# Nanobody variants against a NUMOD4 motif-containing protein

The target is a NUMOD4 motif-containing protein from Chryseobacterium sp. OV279, possibly a single domain of it.

Target sequence: MLNHSLWEKLGKPLIDKDNPPACLNLSLKNLPEEHWKPTPEFEHRYMISDKGRIKLLSGWTSDHNIFYGEEQIMPLNLMGKGDTQYLYIRLNQKEKRTLLMISRLLYYCFVEKFDMNDKTLVIDNHNEMLWDIDLSKLSLCSFSSLVNRKKEHKNRSKEMVLKKG

Starting nanobody, numbered sequentially along the chain: EVQLVESGGGLVQPGGSLRLSCVGSGRTSGILFTGWYRQAPGQEPEFLARIYVNGDIAYADSVKGRFTISRDLAKSTVYLQMDYLKPEDTAVYYCNALIRGATNKAWGQGTQVTVSS

Backbone model:
């Protein structure tokens, strides 16, 4: 099952619609080698996978009210334009809505905890497609270090790196 | 580069126990997780257990309660303790690791486990 809205925002890339990339895949079927754990601060409602997917759990709340709802893979959204795009999701708990960047949450959950509120820390995604999330391609760095690396790459290469235009 | 070497396999009677070791060498500080798989002849590899760099652990349902993954960071070693072994656990056991920046996982060469009377 394909996240058509995100696929359109990405410019309708050529994909295998029967086996779409994780960020576009709304199927409840586990992906190859995909593993799930409770989402920090949302442990009773949402699971996160090491492929960057978010699953809404059925029928459970932390205050013992049974919430009837079918389990589903939550559709991710795209923020930013041009050279600066990233995946995010809004998670709901009671009346509070929280915006989470997928790369930050994924790194925090599976690689290393860091101060998610420290705005000087960013996750640098070394994947070819900035929206394509792979744990092996994520690194934690300072915002200034990211800016310097992009300047160095641009100066040494004739090929443009995706940046704010 | 990371190299992985498994050891600890062998012949054991049903109901017995074995502990496998996966020793890493090279740039082991870049390991994001280490996992155990097994493969019997003519079958697809089966995931067994995984330990992430942050210490989180995942098990396949088929081995939960019988197999235990652990690590010794000082020795760059990941262990698989296998208890209550059955003939169907007979396979070649492999460890692998996801390495920061790498396109492919690193794999060991495997160690044979045979459960037979």
């Amino acid at each position: 099952m394909l996240n058509h809205s995100l696929w359109e925002k990405l410019g309708k890339p050529l994909i295998d619609k029967d086996n779409p990339p994780a960020c576009l895949n709304l199927s409840l079927k586990n992906l190859p080698e995909e593993h799930w754990k409770p989402t920090p601060e949302f442990e009773h409602r949402y699971m996160i996978s090491d492929k960057g997917r978010i699953k809404l759990l059925s029928g459970w709340t932390s205050d013992h009210n049974i919430f009837y709802g079918e389990e589903q893979i939550m559709p991710l959204n795209l923020m930013g334009k041009g050279d600066t795009q990233y995946l995010y999701i809004r998670l709901n708990q009671k009346e509070k809505r929280t915006l989470l960047m997928i790369s930050r949450l994924l790194y925090y959950c599976f690689v290393e905890k860091f101060d998610m509120n420290d705005k000087t820390l960013v996750i640098d995604n070394h994947n070819e497609m900035l929206w394509d999330i792979d744990l092996s391609k994520l690194s934690l760095c300072s915002f200034s270090s990211l800016v310097n690396r992009k300047k160095e790459h641009k100066n040494r290469s004739k090929e443009m790196v995706l940046k704010k235009g | 580069e990371v190299q992985l070497v498994e050891s600890g396999g062998g012949l054991v009677q049903p109901g017995g126990s074995l502990r496998l070791s996966c020793v890493g060498s090279g740039r082991t500080s870049g390991i994001l997780f280490t996992g155990w798989y097994r493969q019997a002849p003519g079958q697809e590899p089966e995931f067994l257990a995984r330990i992430y760099v942050n210490g989180d652990i995942a098990y396949a349902d088929s081995v939960k309660g019988r197999f235990t993954i652990s690590r010794d960071l000082a020795k760059s070693t990941v262990y698989l303790q296998m208890d209550y072994l059955k003939p169907e656990d007979t396979a070649v056991y492999y460890c692998n690791a996801l390495i920061r920046g790498a396109t492919n996982k690193a794999w060991g060469q495997g160690t044979q486990v045979t459960v037979s009377s």

All structures and binding outcomes here are computed predictions, not experimental measurements.

## Variant 1

The starting nanobody, the first template, receives V53->L + R100->K + T103->S + K105->P. In CDR2, V53 rests against target V111. In CDR3, R100 hydrogen-bonds to the backbone of target L138, T103 grazes target K137, and K105 forms a salt bridge with target E33. Predicted affinity falls sharply. No reliable complex emerges, and the loss cannot be assigned to one substitution.

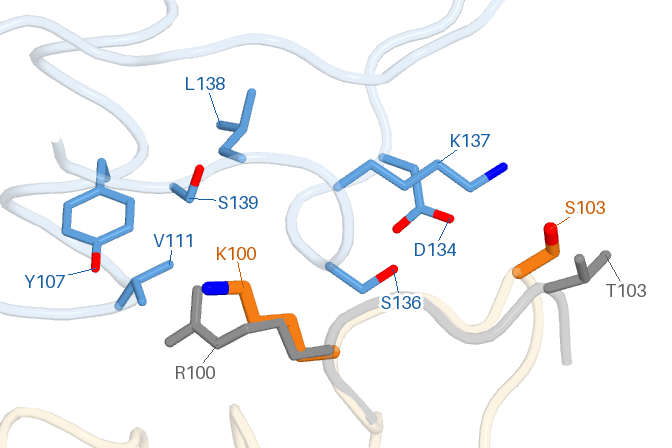
R100->K + T103->S near target S136, K137 and L138, with old side chains gray, new ones orange and target residues blue. The close-ups each come from a single predicted structure, whose polar contacts are dashed; only those that persist from model to model count as bonds in the text.

## Variant 2

G30->S + N104->P + K105->R changes CDR1 and CDR3. Only K105 has a steady partner, target E33. The combination is predicted to impair binding severely, leaving the pose uncertain. Arginine preserves the charge, so its different shape or altered loop conformations may be responsible.

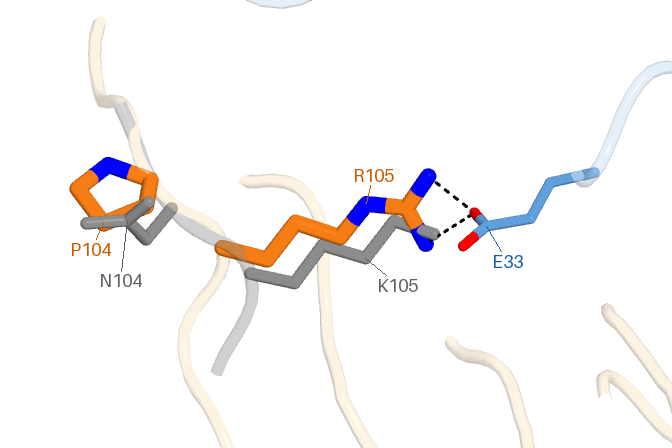
N104->P + K105->R beside target E33.

## Variant 3

In I57->T + T103->S + N104->E + K105->P, I57 and N104 have no lasting contacts, T103 brushes target K137, and K105 pairs with target E33. The result is a large predicted loss, with no dependable binding mode. Proline removes the charge pair and restricts the backbone, but its effect is not isolated.

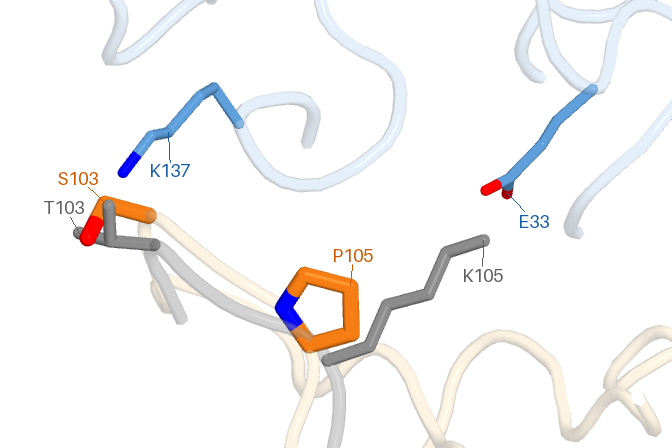
T103->S + K105->P with target E33 and K137.

## Variant 4

K105->L alone replaces the lysine that pairs with target E33 by an uncharged side chain. This is computed to be strongly unfavorable, and the nanobody cannot be placed with confidence. This template apparently depends on the salt bridge, and remains unchanged.

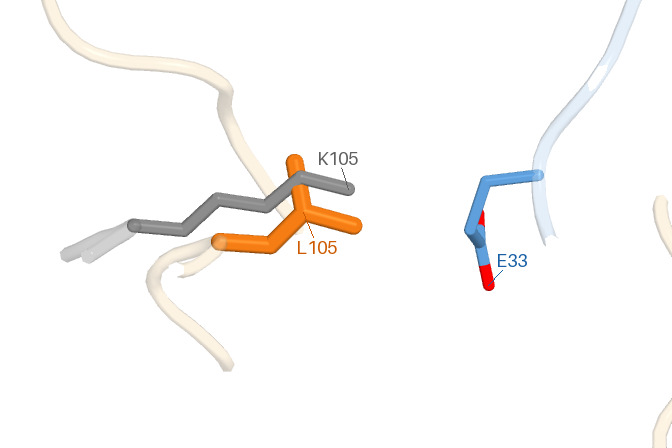
K105->L beside target E33.

## Variant 5

L98->M alters a CDR3 residue lying against target S136. Predicted affinity drops steeply, and no trustworthy pose remains. Methionine is also hydrophobic but is longer and more flexible, suggesting that leucine's compact, branched shape matters here.

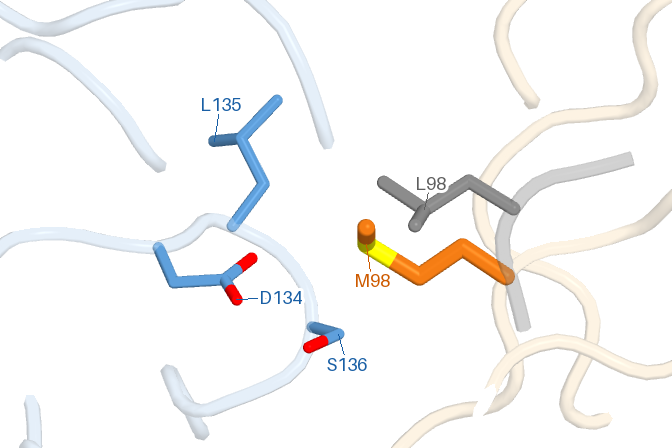
L98->M with target D134, L135 and S136.

## Variant 6

F33->Y + I99->V + G101->F spans CDR1 and CDR3. Binder F33 has no steady contact, I99 skims target S136, and G101 makes backbone hydrogen bonds to target S136 and K137. The set is predicted to improve binding and becomes the template.

F101 keeps the backbone bond to S136, loses the one to K137, and lays its ring against target H126 and K137. Binder Y33 lightly touches target E33 and D50, while V99 still skims S136. The surface buried by the new ring is a plausible source of the gain, although no variant separates the three substitutions.

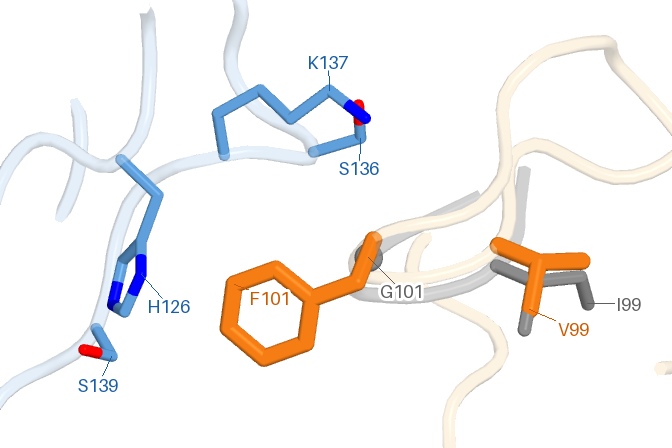
I99->V + G101->F with target H126, S136 and K137.

## Variant 7

L32->I + R50->Y + V53->F + A102->E involves all three CDRs. L32 nestles against target V111, L135 and S136, and V53 also meets V111. R50 forms salt bridges with target E33 and D50 and hydrogen-bonds to the E33 backbone, while A102 grazes target S136 and K137. A large predicted loss follows, without a credible pose. Removing the positive charge between two carboxylates is one likely cause, and crowding around V111 is another.

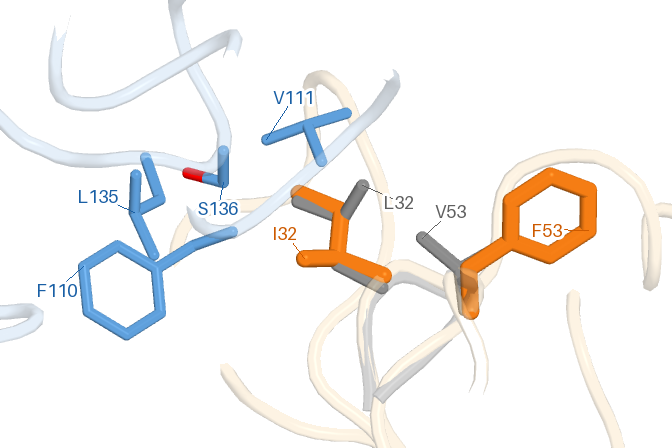
L32->I + V53->F with target F110, V111, L135 and S136.

## Variant 8

The next set is R50->D + Y52->I + N96->S + F101->P. R50 bridges target E33 and D50, Y52 hydrogen-bonds to D50 and leans on target F110, N96 brushes E33, and F101 engages target H126, S136 and K137. The variant is computed to be highly unfavorable, with no well-defined complex. Aspartate would face two like charges, isoleucine lacks the hydroxyl, and proline has no backbone NH to donate, so several explanations overlap.

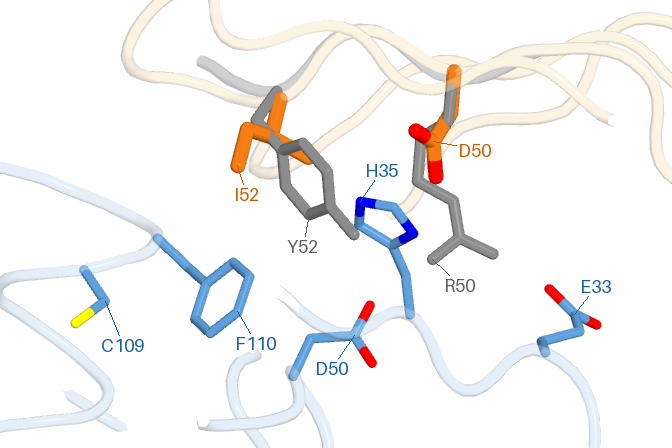
R50->D + Y52->I superposed on the template's pose, with target E33, H35, D50 and F110.

## Variant 9

L98->Y places an aromatic residue where leucine contacts target L135 and S136. Predicted affinity falls, and the template is retained. Y98 still meets S136 and gains a hydrogen bond to target D134, but no longer packs against L135. As with methionine, a longer side chain seems to fit less well, and the added bond evidently does not compensate.

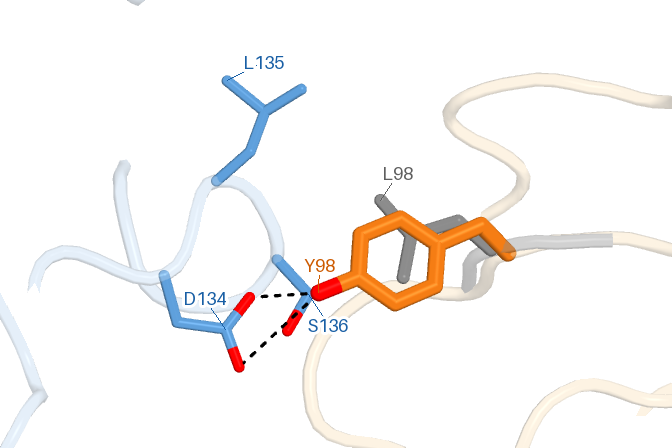
L98->Y with target D134, L135 and S136.

## Variant 10

N54->V replaces a CDR2 asparagine that hydrogen-bonds to the backbone of target C109. The outcome is a predicted gain, and this variant becomes the template. V54 gives up the bond and settles against target F110 and V111, while binder D56 adds packing against target K37. This exposed hydrophobic stretch of helix appears better served by a small nonpolar side chain than by a polar amide.

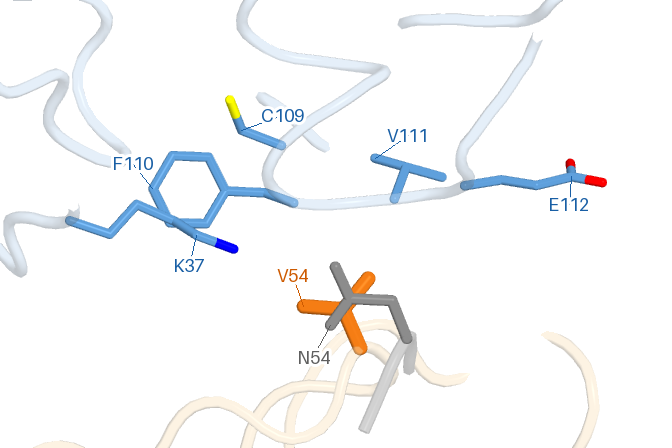
N54->V with target K37, C109, F110 and V111.

## Variant 11

L32->Q + R50->K + Y52->I + L98->F changes four contact residues. L32 covers target V111, L135 and S136, R50 pairs with target E33 and D50, Y52 contacts target H35, D50 and F110, and L98 meets S136. Together they are predicted to impair binding greatly, and the pose is unresolved. Glutamine brings polarity to a largely hydrophobic patch, and lysine may bridge two carboxylates less well than arginine, but neither effect is isolated.

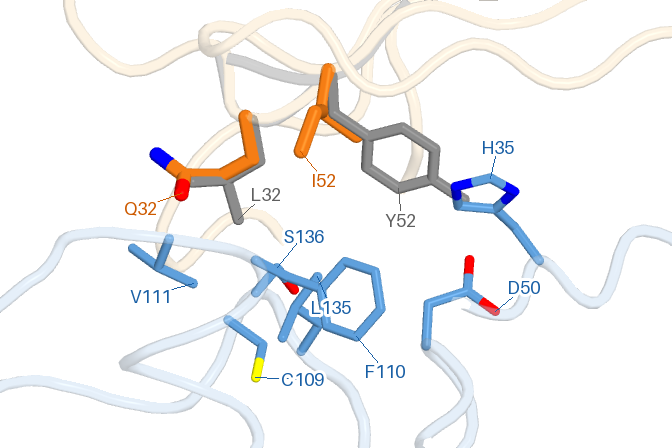
L32->Q + Y52->I superposed on the template's pose, with target D50, F110, V111 and L135.

## Variant 12

K105->L is now applied to the template carrying Y33, V54, V99 and F101, where K105 still pairs with target E33. Predicted affinity is essentially unchanged, so the template stays. L105 rests against E33, and packing on target H35 shifts from binder Y52 to F47 and R50. The contrast with variant 4 suggests that the contacts acquired since then make this salt bridge dispensable.

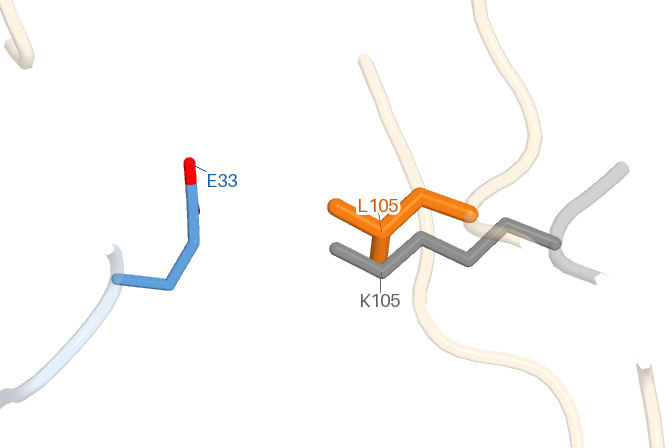
K105->L next to target E33.

## Variant 13

I57->T + A102->S + T103->S + K105->L combines a CDR2 substitution with three in CDR3. I57 grazes target H35, A102 and T103 lack steady contacts, and K105 pairs with target E33. Predicted affinity rises, and all four are carried forward.

Of the new residues, only S102 reaches the target, lightly at S136. Binder F47 replaces Y52 against H35, and D56 loses its packing against target K37. These contacts do not explain the gain. Since K105->L alone was neutral, the other substitutions probably contribute.

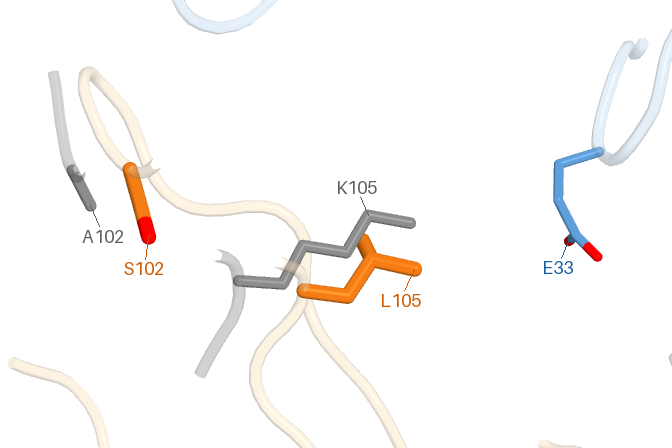
A102->S + K105->L with target E33.

## Variant 14

V99->S makes a CDR3 residue at the fringe of target S136 smaller and polar. The substitution is computed to be unfavorable and is not kept. S99 still skims S136, but neighboring L98 loses contact with target L135. A branched hydrophobic residue at 99 may help hold the loop in position.

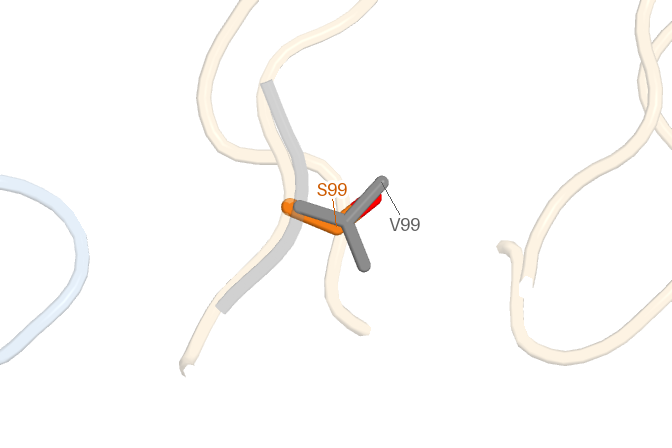
V99->S, with no target residue near enough to be drawn.

## Variant 15

In R50->W + Y52->F + A58->Y + F101->Q, R50 pairs with target E33 and D50, Y52 contacts D50 and target F110, A58 abuts target H35, and F101 lies on target H126 and K137. Predicted affinity falls drastically, with no convincing pose. Losing both polar partners of D50 could account for this, as could added bulk near H35 or removal of the ring at 101.

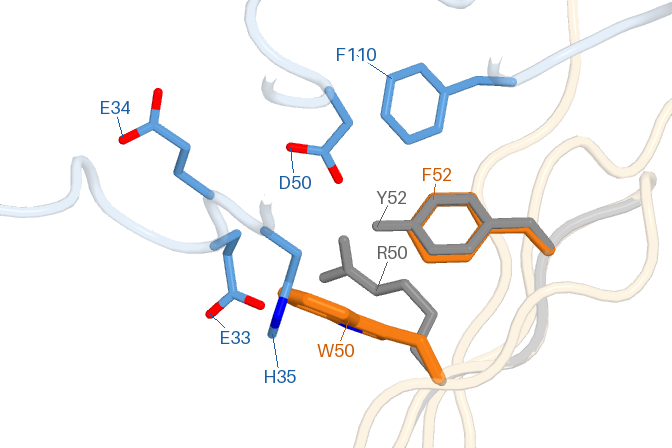
R50->W + Y52->F superposed on the template's pose, with target E33, H35, D50 and F110.

## Final design and target preferences

Variant 13 is the best design, carrying F33->Y + N54->V + I57->T + I99->V + G101->F + A102->S + T103->S + K105->L. It shows a large predicted gain over the start, with a moderately confident interface.

Final sequence: EVQLVESGGGLVQPGGSLRLSCVGSGRTSGILYTGWYRQAPGQEPEFLARIYVVGDTAYADSVKGRFTISRDLAKSTVYLQMDYLKPEDTAVYYCNALVRFSSNLAWGQGTQVTVSS

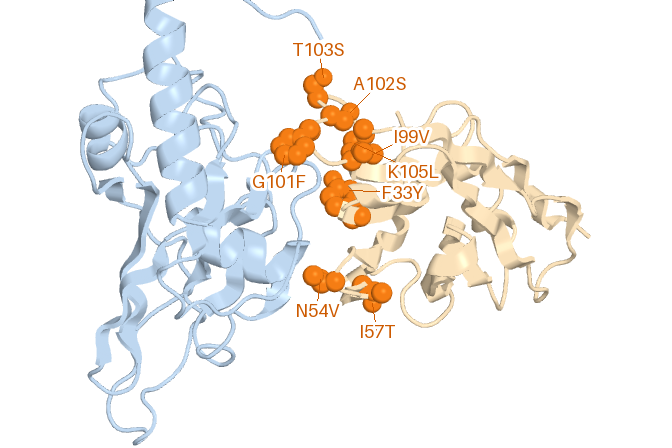
The whole final complex, with the target pale blue, the binder pale orange and side chains that differ from the start as orange spheres.

The predictions favor charged and hydrogen-bonding partners for target E33 and D50, supplied by binder R50, Y52 and framework Y37. Every variant replacing R50 or Y52 is predicted to bind far worse, though always alongside other substitutions. Nearby, binder D56 pairs with target K37, and F47 and A58 flank target H35.

Target F110, V111 and L135 appear to suit compact aliphatic side chains, namely binder L32, V53, V54 and L98, with the best isolated evidence at 54 and 98. In CDR3, the favored arrangement has R100 bonding to the backbone of target L138, and an aromatic residue at 101 covering target H126 and K137 while its backbone bonds to target S136.

The predictions argue against longer side chains at binder position 98, serine at 99, and changing several central contacts at once. Lysine at 105 appears expendable only once the interface has gained support elsewhere.